Editing a nanobody against ribosomal protein eL30

The target was large ribosomal subunit protein eL30 from Nitrososphaerota: MNIRKELEVISRTGKVTLGFRQSYLSLLNGKSKLVLLAKNCPSNIEKRIYMASKMVGVPIIKTELSSNEIGYILGKPFRVSTLTVLDPGSSNILEEVAPEVE

The starting nanobody, numbered sequentially along its chain, was: DVQLVESGGGSVQAGGSLRLSCAASGKDADFQVMGWFRQAPGKEREGVAAGFLFGTRKYYADSVKGRFTVSLDNAENTVYLQMNSLKPEDTALYYCAAIRFPSGSLGEAKYYDYWGQGTQVTVSS

Backbone model:
């Protein structure tokens, strides 16, 4: 799986929330299909995201990308440690994690 | 301080069935994914089946599709493997494995952080 390439596709063709606050609210509102975490995401944020995602049944992928790299890929001047995917667009990221999705 | 305990292994004739179970216990046993791997003598460990504890996404190896069913109990942090139509080539040591945060395919052993001791499944012809 090439998370960098899939994230680029999502940024062009899909919809995402950026940062903990928007991602957490999107999860609780039932809008998110997937959470992506930077490899250097703080542990307290990971724990809170895990609890929200467990509650609503949304998977979490912890990437090998730093928060700086994610920001760069998304064309943002800031670090992104947490994001959610609202619409994967043309990305196959959901299928690549677990191709036997029901 | 996290333990994965497999049970349900044993010997069965070809065509038979077995059901494996694995419970996760211990401090911080808040896994997102649990699954099953197997290793036959002289072969590499391979993914069999896995799934998310709080979702519907599942992985199955091509060699077991239609014969094996993985199921998960989120409340008990437990994964099961129902193995039907067993064949001699299914003979292996079966391992329970878990990840808190997957970073790739659920079928690849390198992404799993926690492992059980394994339970032997032997299928005779």
């Amino acid at each position: 799986m090439n998370i960098r390439k899939e994230l680029e596709v999502i940024s062009r063709t899909g919809k995402v929330t950026l940062g903990f606050r928007q991602s957490y609210l999107s999860l609780l509102n039932g809008k998110s299909k997937l959470v992506l975490l930077a490899k250097n995401c703080p542990s307290n944020i990971e724990k809170r995201i895990y609890m929200a995602s467990k509650m609503v049944g949304v998977p979490i992928i912890k990437t090998e990308l730093s928060s700086n790299e994610i920001g760069y890929i998304l064309g943002k001047p800031f670090r992104v440690s947490t994001l959610t995917v609202l619409d994967p667009g043309s990305s196959n990221i959901l299928e690549e994690v677990a191709p036997e999705v029901e | 301080d996290v333990q994965l305990v497999e049970s349900g292994g044993g010997s069965v004739q070809a065509g038979g069935s077995l059901r494996l179970s694995c419970a996760a216990s211990g401090k911080d046993a808040d896994f997102q994914v649990m699954g099953w791997f197997r290793q036959a003598p002289g072969k590499e460990r391979e993914g069999v089946a896995a799934g998310f504890l709080f979702g519907t996404r599942k992985y199955y190896a091509d060699s077991v599709k239609g014969r094996f069913t993985v199921s998960l109990d989120n409340a008990e942090n437990t994964v099961y493997l129902q193995m039907n139509s067993l064949k001699p080539e299914d003979t292996a040591l079966y391992y329970c494995a878990a990840i808190r945060f997957p970073s790739g395919s659920l079928g690849e052993a390198k992404y799993y952080d926690y492992w059980g001791q394994g339970t032997q499944v032997t299928v005779s012809s």

Every structure and outcome described here came from a prediction, not an experiment.

Variant 1. The first edit, S103R, replaced a CDR3 serine that only grazed target I61, K62 and E64. Relative to the starting design, our parent, predicted complex formation seemed about the same. The arginine found no steady partner, and binder Q32 stopped packing against target P59. The parent stayed.

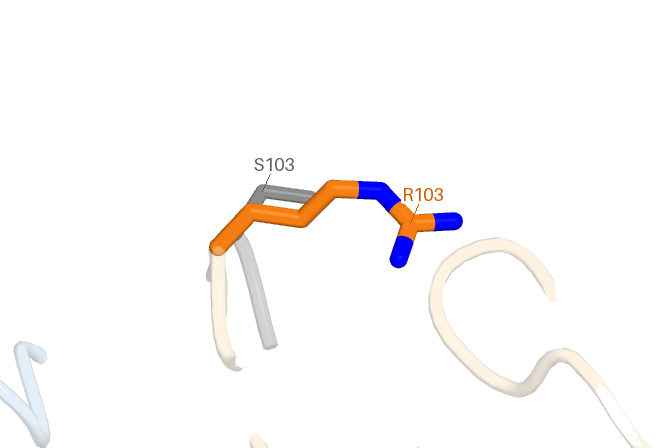
S103R, with the old binder laid onto the new pose, the old side chain gray and the new one orange; target residues, blue in close-ups, are too distant to be drawn. Dashes in these pictures mark polar contacts in a single prediction; only those that persist from model to model count as bonds in the text.

Variant 2. Next door, P102E replaced a proline whose backbone hydrogen-bonded to that of target K62. Once this edit was made, the predicted interaction was severely undermined. The binder could not be placed reliably, perhaps because the proline ring had held CDR3 in shape for that bond.

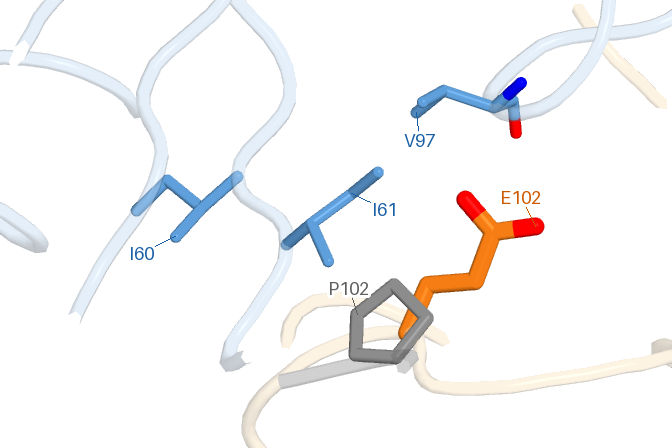
P102E with target I60, I61 and V97.

Variant 3. L106N changed a CDR3 leucine that lay against target V97 and A98 and shared a backbone hydrogen bond with V97. According to the prediction, this variant bound worse than the parent. Its position was uncertain; a polar amide probably suited that nonpolar patch poorly.

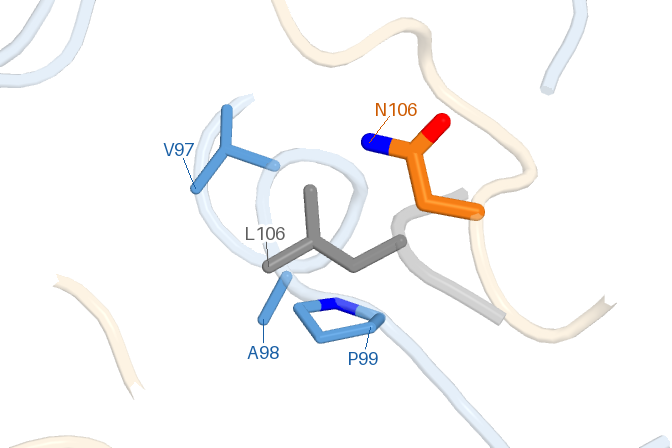
L106N with target V97, A98 and P99.

Variant 4. In F31H/F54Q/S103H, binder F31 had made a backbone hydrogen bond to target Y50, and S103 had been marginal. F54, in CDR2, had nestled among target Y50, S53, K54, G57 and V58. Together, the edits seemed to strongly disfavor the modelled complex. No dependable pose emerged. Losing the F54 ring was a plausible cause, though not an isolated one.

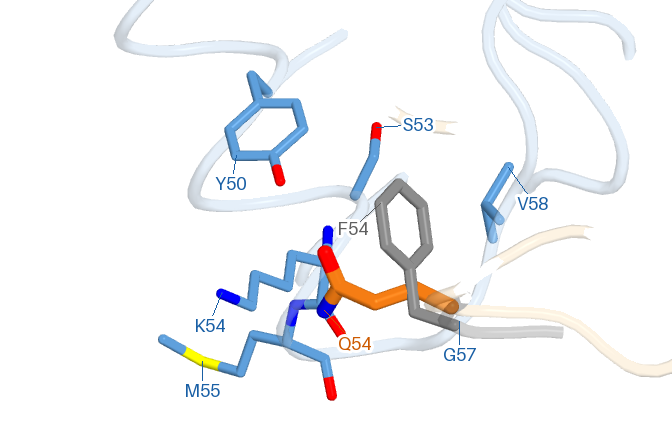
F54Q, laid onto the parent's pose, with target Y50, S53, K54, G57 and V58.

Variant 5. R57P removed a CDR2 arginine that touched target L94 and A98 and hydrogen-bonded to the L94 backbone. With this edit, the predicted interaction was weakened, and the pose became uncertain. Proline lacks arginine's reach and hydrogen-bond donors, and may also have strained the backbone.

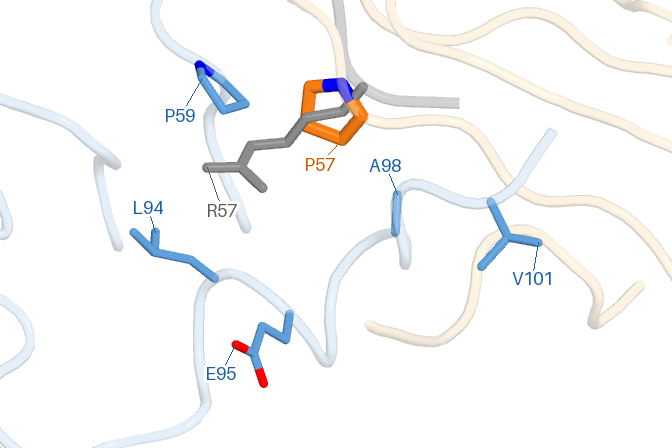
R57P with target L94, E95 and A98.

Variant 6. F54I changed only the phenylalanine lying against target Y50, S53, K54, G57 and V58. The variant was predicted to bind far worse than the parent, with no convincing placement. Being hydrophobic was apparently not enough: a branched side chain may not cover this surface as a flat ring does.

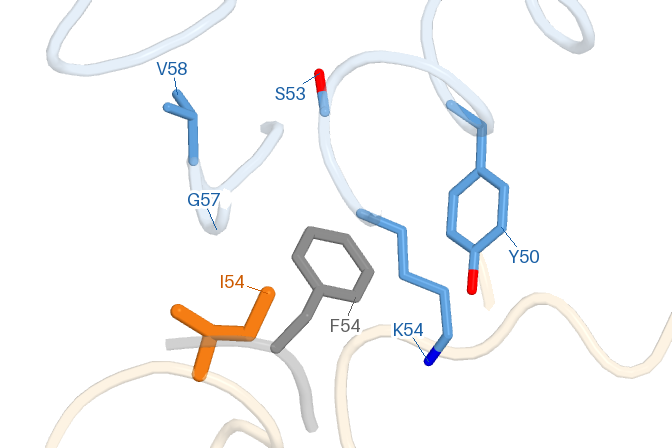
F54I with target Y50, S53, K54, G57 and V58.

Variant 7. D30F/F31Y/P102W altered two CDR1 residues whose backbones hydrogen-bonded to target Y50, which D30 also leaned on, plus the proline paired with target K62. Relative to the parent, the trio seemed to heavily disfavor predicted complex formation. The pose was unresolved. Losing the proline may have sufficed, as in variant 2, but blame could not be divided.

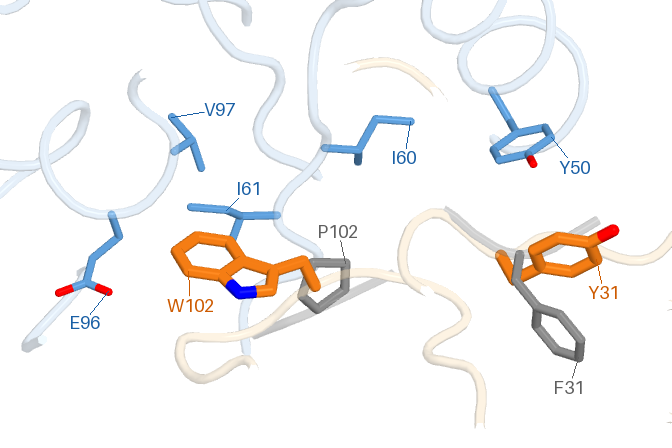
P102W and F31Y with target Y50, I60, I61 and V97.

Variant 8. S103Q returned to the serine brushing target I61, K62 and E64. Once it was made, the predicted interaction was strengthened, and this variant became the parent. The glutamine had no steady contact, but the pose shifted. Binder N74, in the framework, gained hydrogen bonds to target K54, and binder R57 traded packing on target L94 for P99. Binder Q32 and F52 lost their packing on target P59 and V97, respectively. The benefit was presumably indirect.

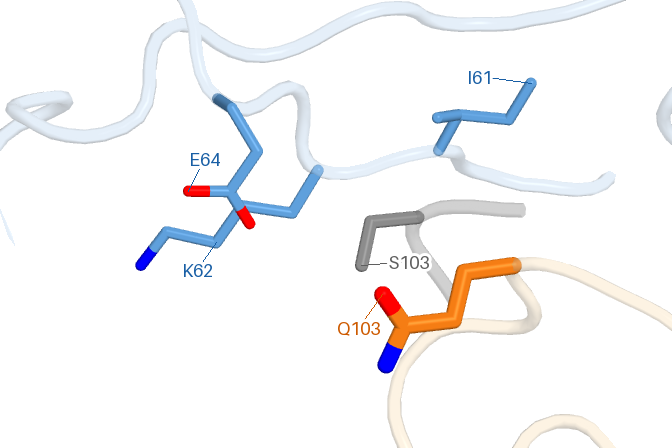
S103Q with target I61, K62 and E64.

Variant 9. T56P replaced a CDR2 threonine with no lasting target contact. By the prediction, it bound about as well as the parent. The proline found no steady partner either, although binder D30 gained a salt bridge to target K47. The edit was not kept.

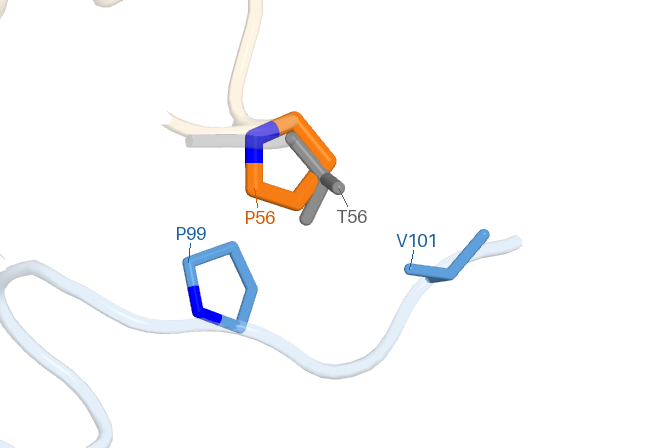
T56P with target P99 and V101.

Variant 10. G55I put a side chain on a CDR2 glycine that had no steady hold on the target. Relative to the parent, it seemed to favor the modelled complex, and it was carried forward. The isoleucine packed against target P59, probably extending the nonpolar contact beside binder F54.

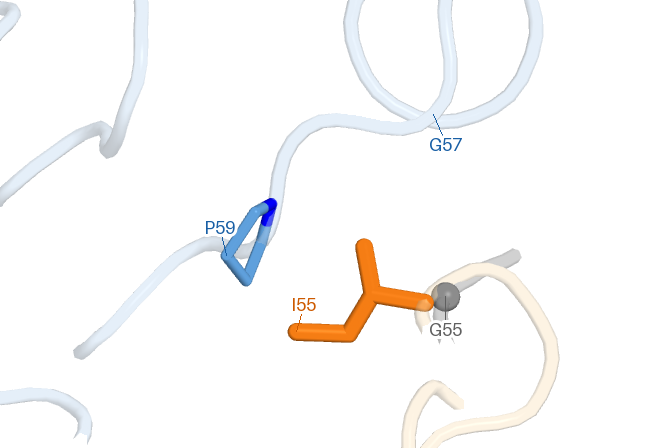
G55I with target G57 and P59.

Variant 11. F54L revisited the phenylalanine, which now rested on target K54, G57 and V58. With leucine there, the predicted interaction was badly undermined, and no reliable pose remained. Leucine thus fared like isoleucine, suggesting that the ring's size and flatness mattered.

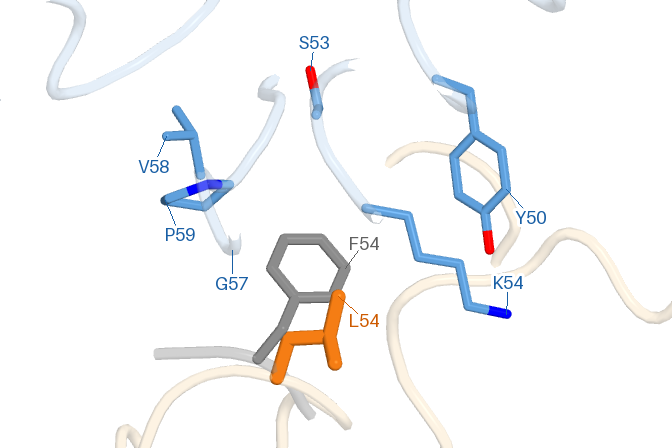
F54L with target K54, G57 and V58.

Variant 12. L106Q changed a leucine that, in this parent, had no steady target contact. The variant was predicted to bind far worse. The glutamine merely skimmed target V97 and P99. Contacts did not explain so large a loss, but with both amides doing poorly here, leucine may have supported the loop's shape.

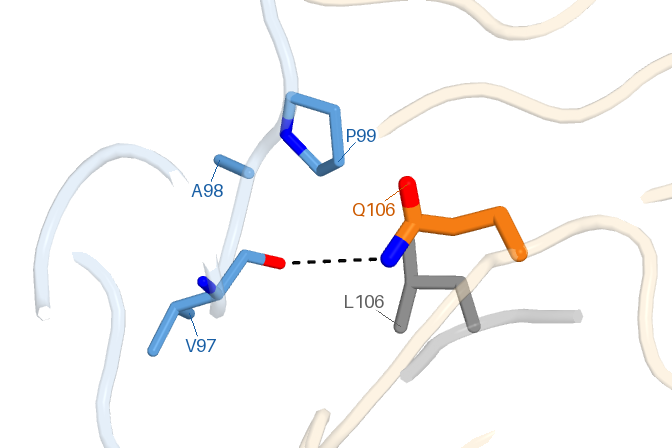
L106Q with target V97, A98 and P99.

Variant 13. In D30E/Q32R/G104S, binder D30 had touched target Y50, Q32 had packed on target I60 and hydrogen-bonded to its backbone, and G104 had lacked a steady partner. The combination seemed to sharply disfavor the predicted complex, leaving the placement unclear. Arginine may have been too long for the bond to I60, but no edit was tested separately.

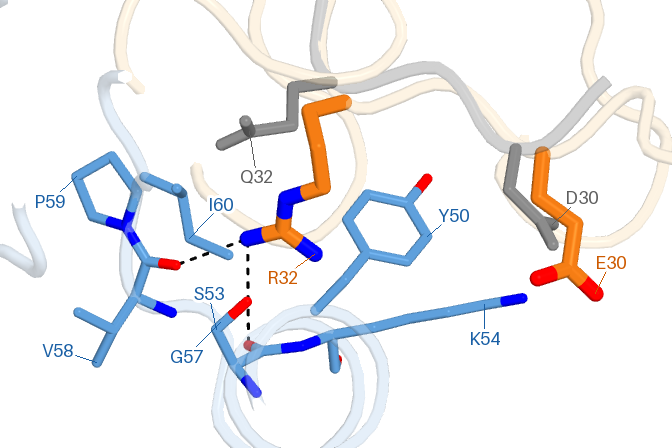
Q32R and D30E with target Y50, P59 and I60.

Variant 14. R57M/Q103W/S105F replaced the arginine resting on target A98 and two CDR3 residues without steady contacts. Once these edits were made, the predicted interaction was greatly weakened. Yet methionine still touched A98, and tryptophan reached target M1, I3 and I61, while phenylalanine found no stable partner. New contacts evidently did not guarantee a better design, and the cause remained unclear.

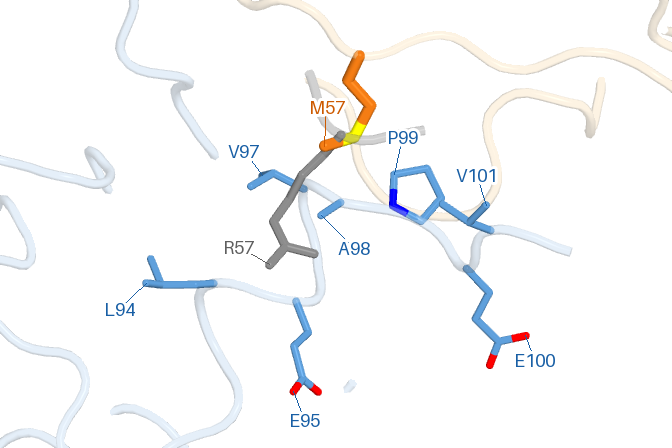
R57M with target L94, E95 and A98.

Variant 15. In F52L/I55M/P102N, binder F52 had grazed target P59 and V97, I55 had packed on P59, and P102 had brushed target I60 and I61. According to the prediction, this variant bound much worse than the parent. It had no trustworthy pose. Removing the proline again accompanied a large loss, though the CDR2 edits could have contributed.

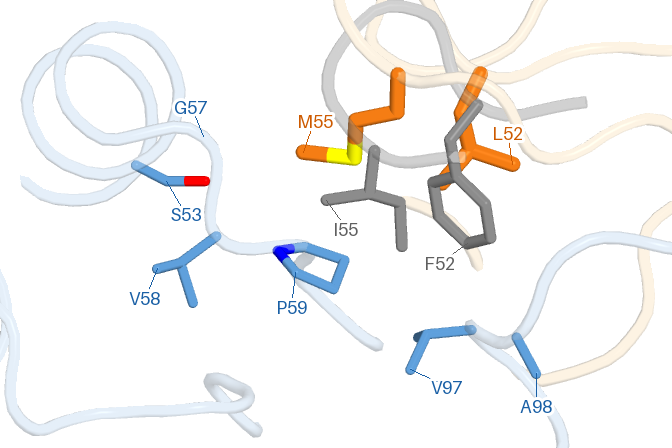
I55M and F52L with target P59, V97 and A98.

Variant 16. In T56I/F101L/Q103E, binder T56 had skimmed target E100 and V101, F101 had sat against target L37, E46, I60 and K62, and Q103 had no steady contact. Relative to the parent, the set seemed to strongly disfavor modelled complex formation. No firm pose was found. Shrinking the well-packed F101 was a likely, though unproven, cause.

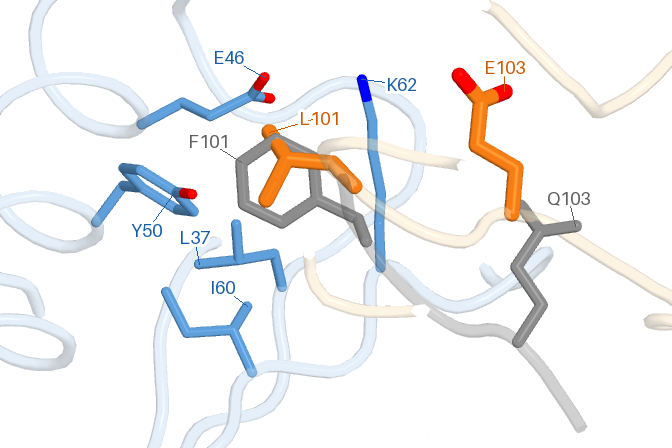
F101L and Q103E with target L37, E46, I60 and K62.

Variant 17. L53M/T56P/R100L changed the threonine near target E100 and V101, along with L53 in CDR2 and R100 in CDR3, neither steadily touching the target. With these edits, the predicted interaction was strengthened, and all were kept. Binder P56 made a backbone hydrogen bond with target E102, L100 packed on target Y50, and M53 had no steady partner. Binder Q103 now touched target K62, while F31 lost its bond to Y50. Leucine against the tyrosine ring plausibly helped, but no edit could claim the credit; T56P alone had been neutral in an earlier parent.

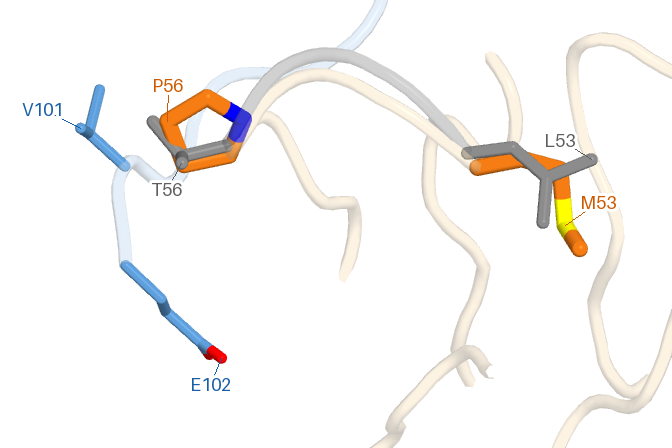
T56P and L53M with target V101 and E102.

That variant, L53M/G55I/T56P/R100L/S103Q relative to the start, was the best overall, with a confidently modelled interface and far better predicted binding than the starting design: DVQLVESGGGSVQAGGSLRLSCAASGKDADFQVMGWFRQAPGKEREGVAAGFMFIPRKYYADSVKGRFTVSLDNAENTVYLQMNSLKPEDTALYYCAAILFPQGSLGEAKYYDYWGQGTQVTVSS

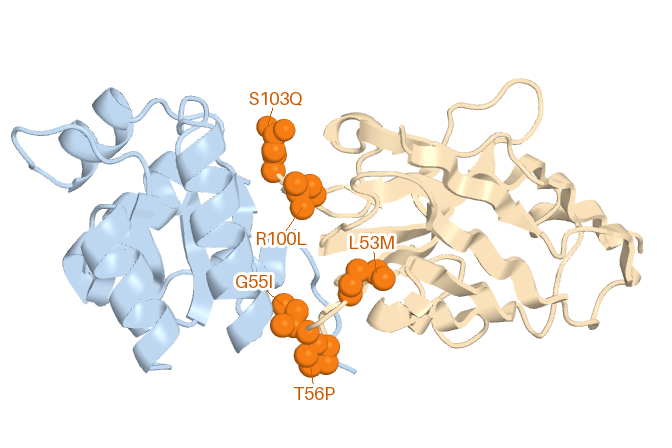
The final complex, with the target pale blue, the binder pale orange and side chains differing from the start as orange spheres.

So what did this target want? The predictions favored an aromatic ring at binder 54, against target K54, G57 and V58, with nonpolar I55 on target P59. They favored proline at binder 102, backbone-bonded to target K62, leucine at 106, against target V97 and A98, and glutamine over serine at 103. With less direct evidence, they supported binder F101 against target L37 and I60, L100 on target Y50, and Q32 bonded to the target I60 backbone.

Around that core, the final model paired opposite charges: binder R57, K58 and K65 met target E95, E102 and E100, respectively, and binder D30 met target K54. Backbone bonds from binder P56 and K58 also held the target's acidic tail. The predictions argued against aliphatic replacements for binder F54, amides at 106, proline at 57, and giving up the proline at 102.